# Mutating a minibinder against UPF0303 protein PBPRB1633

The target was UPF0303 protein PBPRB1633, from Pseudomonadota.

Target sequence: MIIDLATLLEQEQELQFTDFDYESAWELGSLLRHNATKRNASVAIDITLNGHCLFSSAMPDTSIDNIEWIKRKKNVVHRYQHSSWYMGQYYKTKGKNITEASLVDATQFAPYGGSFPLTIKGVDVVGSITVSGLPQYEDHLMVVETLSEFIQRYQK

Starting minibinder: DEDDVEAATVKVRIKGKEYRLWVVLVPEPEPTIYVVGPKIDDDVTVEEIKEAIKEYAKENGLEDYEVIPFNQ

In silico complex, binder last:
């Protein structure tokens, strides 16, 4: 079975916010870091709204390399308005890389799991939530599981 | 390897109600099914989700997969 692109798109449609402000970024980023700590995972975290980083955290054993991966992953979300894992799988099914398909500088885009669109219902994708430090599917999992928890608890 | 990782939506029935759950299937090094969301009714326990996914796994030839539900 190939990665189900429909499932990845369903996550993007279901995991949207009713509102999102500076306090939300602190709360979500803190929950991400808490969940990473519970799993003994070392990750770097970025929450960006309208190009403005509202939350950034680097756990022990991460490095500048993780920050550079975050930049490249979130560039995919900002450019294509889909999760970085979805875009990576999308191009895989096309048998193309991002340069061939979109005329972008491939060194600035990492179509690998770990960055997810920050979407406001009824508005659009307005930012990104990004994790780096684990294998790409685990980075993606961390974000999706935390978003599901955050939205259920704090966004009715 | 990550090339063999799959993401899917699975329908399960728990206490007479149907739920759609997102899973990630990792075949190596240890076959694992991660349940990654969405969060569902508060009266459905993590263990009930795990058992429902194990039944799905049996029906689909994935019996050797360990099931890890939310927030392991």
């Amino acid at each position: 079975m190939i990665i189900d692109l429909a499932t990845l798109l369903e996550q993007e449609q279901e995991l949207q916010f009713t509102d999102f402000d500076y306090e939300s970024a602190w709360e979500l980023g803190s929950l991400l870091r808490h969940n990473a700590t519970k799993r003994n995972a070392s990750v770097a975290i970025d929450i960006t709204l309208n190009g403005h980083c509202l939350f950034s955290s680097a756990m022990p054993d991460t490095s500048i390399d993780n920050i550079e991966w975050i930049k490249r992953k979130k560039n995919v979300v900002h450019r294509y308005q889909h999760s970085s894992w979805y875009m990576g799988q999308y191009y895989k099914t096309k048998g193309k890389n991002i340069t061939e398909a979109s005329l972008v500088d491939a060194t600035q885009f990492a179509p690998y799991g770990g960055s997810f669109p920050l979407t406001i219902k009824g508005v659009d994708v307005v930012g990104s939530i990004t994790v780096s430090g684990l294998p790409q599917y685990e980075d993606h999992l961390m974000v999706v599981e935390t978003l599901s928890e955050f939205i259920q608890r704090y966004q009715k | 390897d990550e090339d063999d990782v799959e993401a899917a939506t699975v329908k399960v029935r728990i206490k007479g109600k149907e739920y759609r759950l997102w899973v990630v299937l990792v075949p190596e090094p240890e076959p694992t099914i991660y349940v990654v969301g969405p969060k569902i009714d508060d009266d459905v326990t993590v263990e009930e989700i795990k058992e429902a996914i194990k039944e799905y796994a049996k029906e689909n030839g994935l019996e050797d997969y360990e099931v890890i539900p939310f927030n392991q």

All structures and binding effects described here were computed, and none was measured.

Trial 1. The starting sequence served as the first working design. The mutation E6→L replaced a glutamate in the binder's first strand that rested against target M1. The bottom line was that predicted binding stayed about the same, and the mutation was not kept. The leucine only grazed target D4, so its hydrophobic side chain probably found little surface to bury.

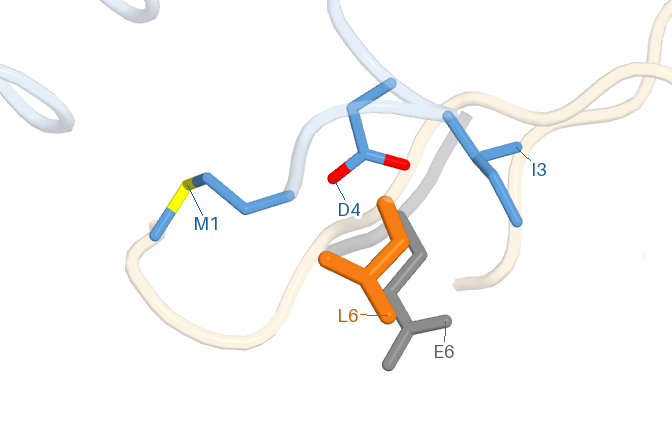
E6→L with target M1, I3 and D4, showing the old side chain in gray, the new one in orange and target residues in blue. Here and below, any dashes link polar atoms that lie close in one sampled model; the description keeps to bonds found in a majority of the models.

Trial 2. A7→H changed a first-strand alanine that lay against target W85 and shared a backbone hydrogen bond with target D4. With histidine there, affinity was expected to decrease, and A7 stayed. The variant could not be placed reliably on the target. Backbone pairing draws two chains close together, which may have left too little room for a ring.

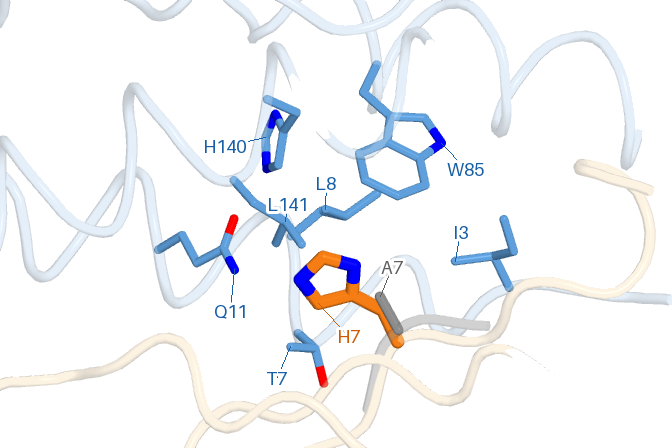
A7→H among target residues including I3, T7, W85 and L141.

Trial 3. N71→D put a negative charge on a loop residue near the binder's C-terminus that had hydrogen-bonded to target R39. The computed verdict for binding was essentially no change, so N71 remained. Although aspartate can pair with arginine, this one merely brushed target K38, and no salt bridge appeared in place of the hydrogen bond.

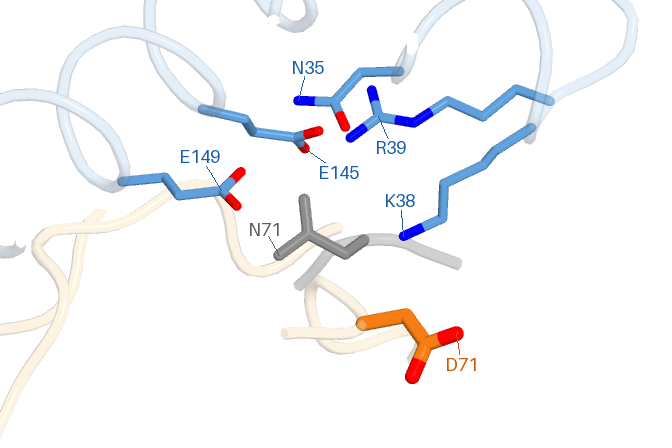
N71→D with target residues including K38, R39, E145 and E149.

Trial 4. W22→R replaced a second-strand tryptophan that spread across target E10, Q11, E14, L15 and V144. The upshot was far poorer predicted binding, and the mutation was dropped. No dependable bound structure emerged. Arginine might seem a good partner for the glutamates, but it probably could not replace a broad ring covering the target's leucine, valine and the carbon portions of the polar side chains.

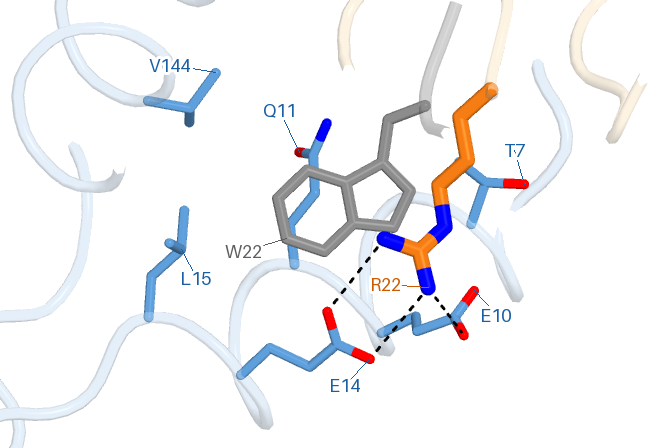
W22→R with target T7, E10, Q11, E14, L15 and V144.

Trial 5. V35→Y and I40→Q came together. V35, in the binder's third strand, had no consistent contact with the target, while loop residue I40 just reached target Q152. With both in place, modelled affinity fell sharply, and neither was kept. The binder's position became uncertain. Enlarging one hydrophobic residue or making the other polar might have disturbed its own fold, but the target contacts offered no explanation.

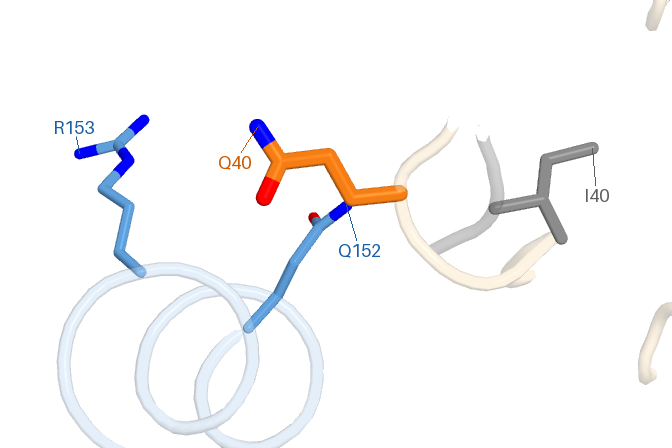
I40→Q near target Q152 and R153, with the variant overlaid on the working design's pose.

Trial 6. V26→M lengthened a second-strand side chain that leaned on target Y137. Once it was introduced, the predicted verdict was a severe impairment, so the working design kept V26. There was no trustworthy complex to inspect. Valine is compact and its branched shape favors strands, so it may have fitted against the tyrosine in a way that long, flexible methionine could not.

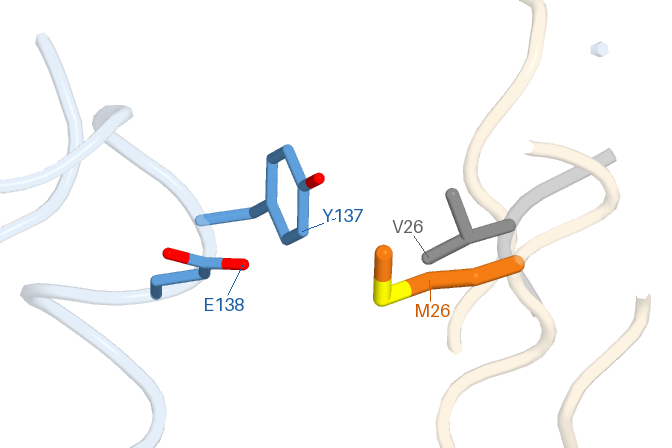
V26→M beside target Y137 and E138.

Trial 7. T9→K altered a first-strand threonine that hydrogen-bonded to target T7 and E10, with its backbone also bonding to T7. The bottom line was poorer computed binding, and T9 was retained. The variant had no well-defined placement. Lysine's charge complements target E10, but its amine sits far from the backbone and probably could not reproduce threonine's short-range hydrogen bonds.

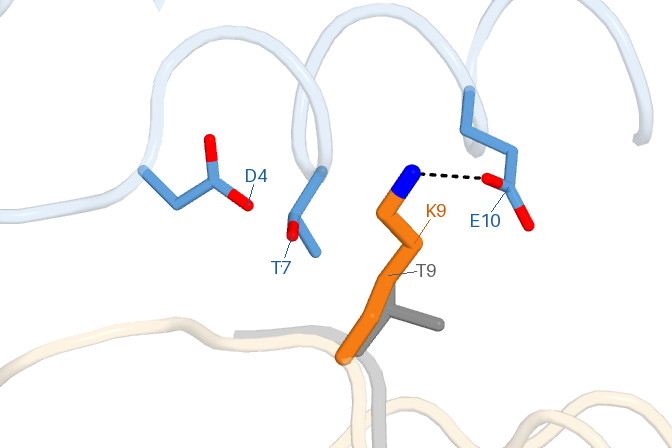
T9→K with target D4, T7 and E10.

Trial 8. E2→L was paired with V36→K. In the binder's opening loop, E2 had hydrogen-bonded to the side chain and backbone of target Q136 and touched Y137, while third-strand V36 sat against target L141. With these mutations, affinity was expected to drop steeply, and both were discarded. No clear binding arrangement was found. Leucine's side chain cannot form hydrogen bonds, and lysine would bring a charge to a hydrophobic contact, so either could have been responsible.

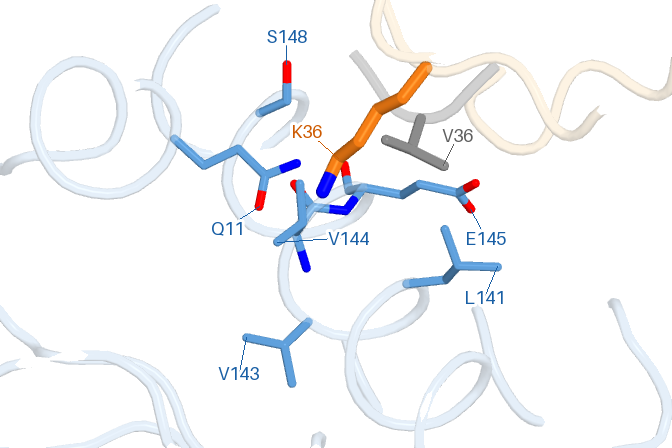
V36→K overlaid on the working design's pose, with target residues including L141, V144 and E145.

Trial 9. W22→N and K39→N changed the tryptophan covering target E10, Q11, E14, L15 and V144, along with a loop lysine that touched target Q152 and bonded through its backbone to S148. The modelled verdict was greatly impaired binding, and the working design stood. The new contacts could not be established. Losing the large ring was a plausible cause, given trial 4, though K39→N may have contributed.

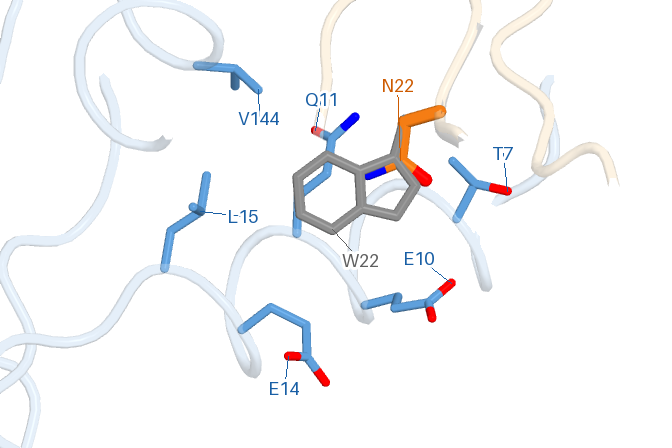
W22→N overlaid on the working design's pose, with target residues including E10, E14, L15 and V144.

Trial 10. T9→Y returned to the first-strand threonine that hydrogen-bonded to target T7 and E10. The result was much poorer predicted binding, and the mutation was rejected. The variant found no convincing position on the target. Tyrosine has a hydroxyl too, but carries it at the far end of a bulky ring. Together with the lysine result, this suggested that the site needed a short side chain.

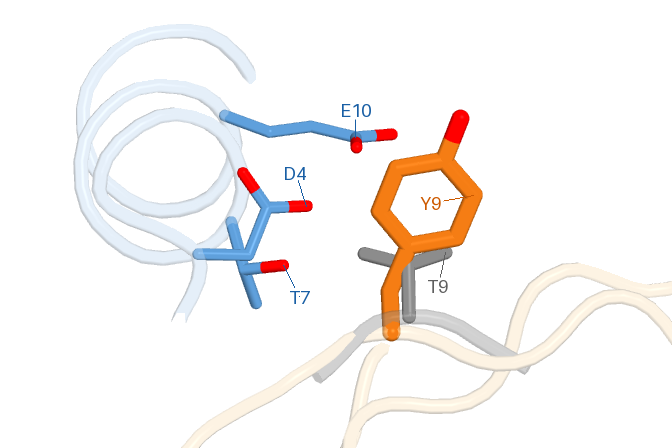
T9→Y with target D4, T7 and E10.

Trial 11. F70→L replaced a phenylalanine in the binder's C-terminal loop that made no lasting contact with the target. With leucine there, affinity was predicted to increase, and this variant became the working design. L70 settled against target R39 and E145, perhaps because it fitted along their carbon chains more easily than a rigid ring. Elsewhere, binder A7 gained a backbone hydrogen bond with target I2, while binder K39 lost its bond to target S148.

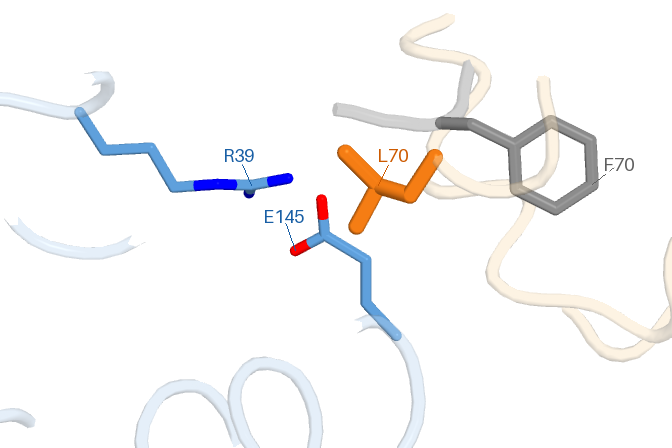
F70→L with target R39 and E145.

Trial 12. E6→Q and V24→F changed the first and second strands, where E6 now touched target I2 and V24 touched target L141. When they were introduced, the computed verdict was impairment, and neither was carried forward. Q6 lay against target M1, and F24 reached target W85 and H140 as well as L141. Despite some gains elsewhere, binder A7 lost its backbone bond with target I2, and binder V36 left target L141. The larger ring may have displaced its neighbors, although this pair could not isolate the cause.

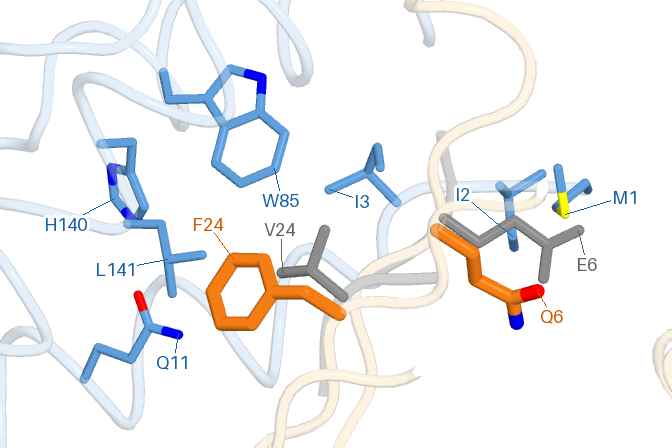
V24→F and E6→Q with target residues including M1, I2, W85, H140 and L141.

Trial 13. D1→N neutralized the side chain of the binder's first residue, which had no regular target partner, and Y34→I replaced a third-strand tyrosine resting on target L141. The bottom line was weaker predicted binding, so both were set aside. N1 stayed free of the target and I34 still met L141. Binder E2 and K39 regained hydrogen bonds, but binder A7 lost its backbone bond with target I2 and its contact with I3. That loosening may have outweighed the gains, whichever mutation caused it.

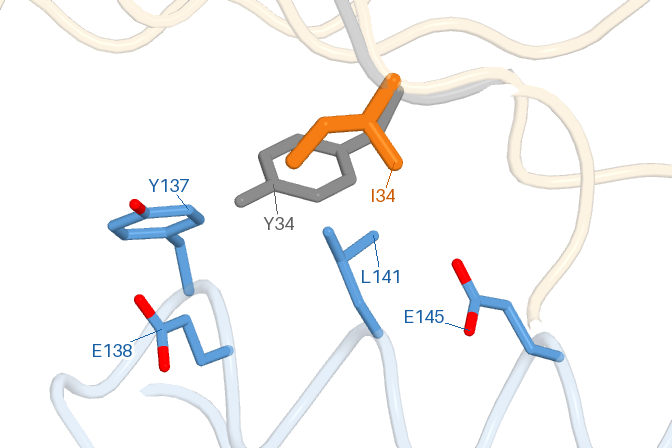
Y34→I with target Y137, E138, L141 and E145.

Trial 14. E2→D and K39→R changed two binder loop residues while preserving their charges. In the working design, E2 no longer held a steady contact, and K39 lay against target Q152. With this pair, modelled affinity rose, and both joined the working design. D2 hydrogen-bonded to target W85 and Q136 and nestled against I3, whereas the new arginine only skimmed target Q152. The shorter acid may have put its carboxylate in a better position, but neither mutation was tested alone.

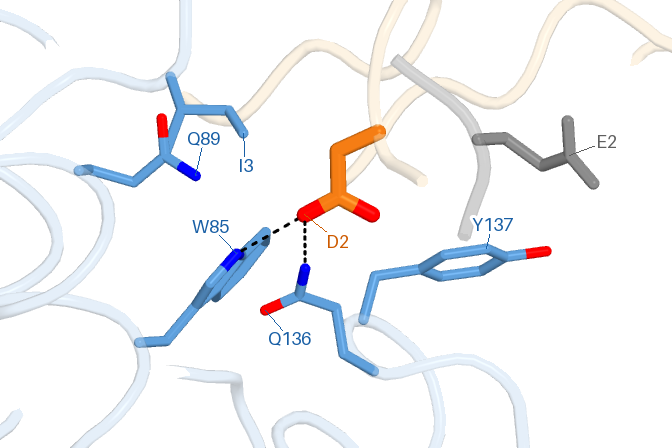
E2→D with target I3, W85, Q89, Q136 and Y137.

Trial 15. R20→M removed a second-strand arginine that formed salt bridges with target E10 and E14. The predicted verdict for binding was improvement, and the working design took on M20. Methionine lay against both of those glutamates, while binder E6, P27 and V36 picked up contacts with target I2, M1 and E145, respectively. Exposed salt bridges often contribute little because water competes for the charges, so covering the glutamates' carbon chains may have been worth more.

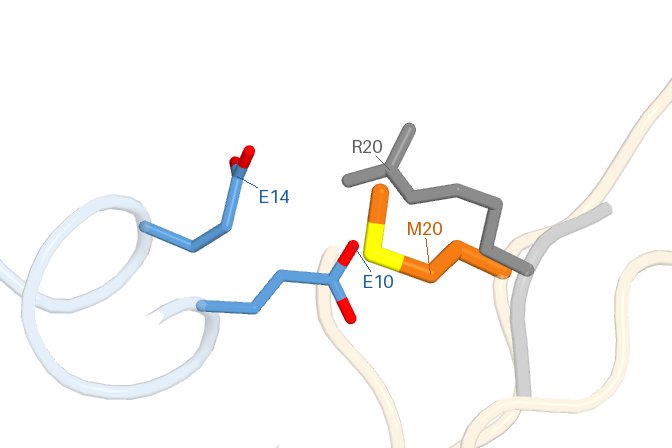
R20→M with target E10 and E14.

Trial 16. V24→F was tried by itself, replacing the second-strand valine that contacted target L141. The upshot was far weaker computed binding, and V24 stayed. The ring again reached target W85, H140 and L141, but binder P27 parted from target M1 and binder V36 from target V144. Here the loss could be assigned to phenylalanine, which touched more of the target locally yet probably kept the surrounding surface from seating well.

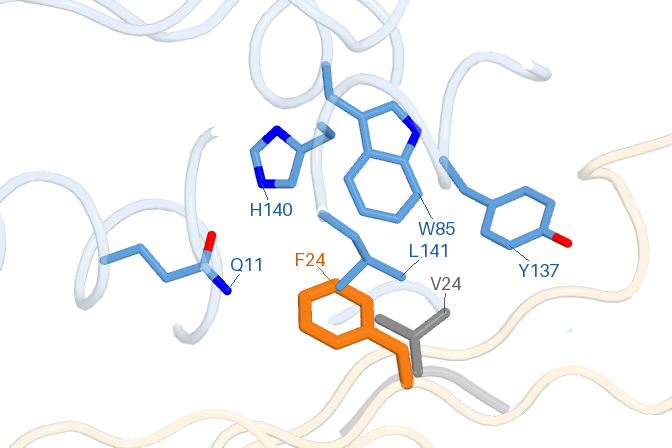
V24→F with target Q11, W85, Y137, H140 and L141.

Trial 17. V24→F was combined with V36→I, enlarging valines in the second and third strands. V24 had touched target L141, and V36 target V144 and E145. With both mutations, affinity was expected to decrease greatly, and the working design was unchanged. F24 met target W85 and L141, while I36 retained only E145. Binder E6, A7 and P27 also lost contacts. The isoleucine thus did not rescue the phenylalanine, and crowding remained a likely explanation.

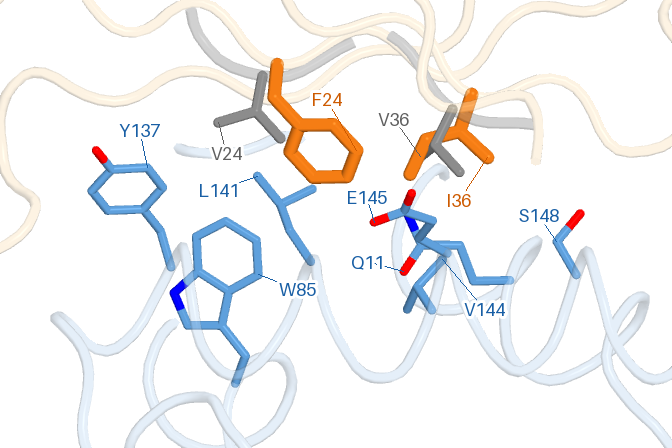
V24→F and V36→I with target residues including W85, L141, V144 and E145.

Trial 18. D4→E lengthened a binder loop residue that grazed target M1, and L70→A trimmed the loop leucine that now rested on target L141 and E145. The modelled verdict was a large impairment, so neither was adopted. E4 still only brushed M1, A70 reached E145 alone, and binder P38 lost contact with target E14. Alanine was probably too short to cover L141, though an effect of D4→E could not be excluded.

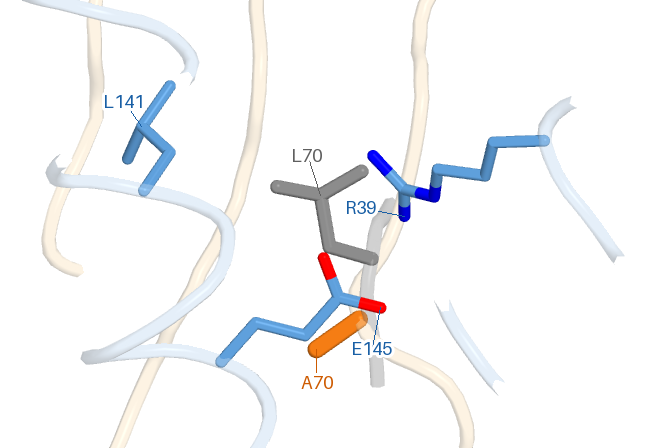
L70→A with target R39, L141 and E145.

Trial 19. L25→I changed a second-strand leucine with no persistent target contact. The bottom line was much poorer predicted binding, and L25 was kept. Isoleucine did not engage the target either, yet binder M20 lost target E10 and E14, and binder W22 gave up target V144 while gaining T7. Moving the side chain's branch closer to the backbone may have altered the binder's internal packing and shifted the strand carrying both residues.

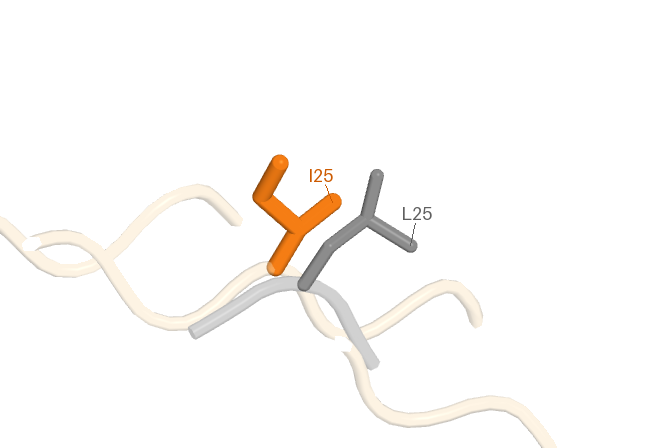
L25→I, with no target residue near enough to be drawn.

The best design overall was the working design from trial 15, carrying E2→D, R20→M, K39→R and F70→L. It was predicted to bind far better than the starting minibinder, and its interface was modelled with confidence.

Final sequence: DDDDVEAATVKVRIKGKEYMLWVVLVPEPEPTIYVVGPRIDDDVTVEEIKEAIKEYAKENGLEDYEVIPLNQ

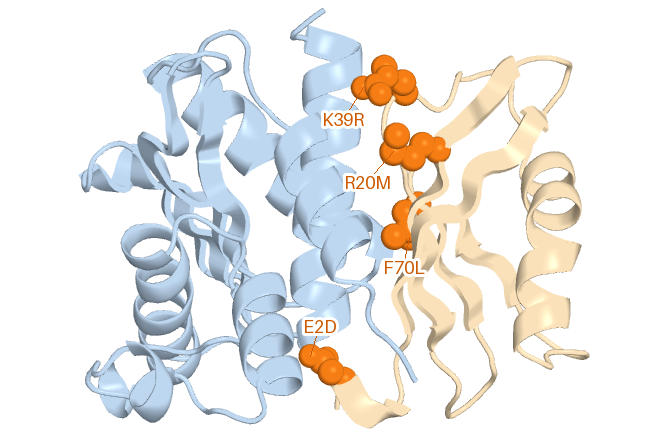
The final complex, with the target in pale blue, the binder in pale orange and side chains that differ from the start as orange spheres.

Taken together, the predictions favored a binder that paired its first strand with the target's N-terminal stretch and kept key side chains there small. Binder A7 made backbone hydrogen bonds with target I2 and D4, and binder T9 offered a short polar group to target T7 and E10. Each larger replacement at those positions fared worse. The binder's opening loop suited acidic residues, with D2 bonding to target W85 and Q136 and D3 forming a salt bridge with target K92.

Across the target's helices, the predictions favored hydrophobic side chains of closely matched size. The binder's broad W22 ring covered the patch around target L15 and V144, and binder M20 did better than arginine beside target E10 and E14. Compact valines at binder positions 24 and 26 suited target L141 and Y137, while binder Y34, V36 and L70 covered the surface formed by target L141, V144 and E145. Binder R39 formed a salt bridge with target E14 in the final model, though its own contribution was never isolated.

The predictions argued against polar replacements for binder W22, extra bulk at positions 7, 9, 24 and 26, and even a subtle change of shape at L25, which did not touch the target. For this target, they favored a snug fit across the whole interface over extra contacts at any one position.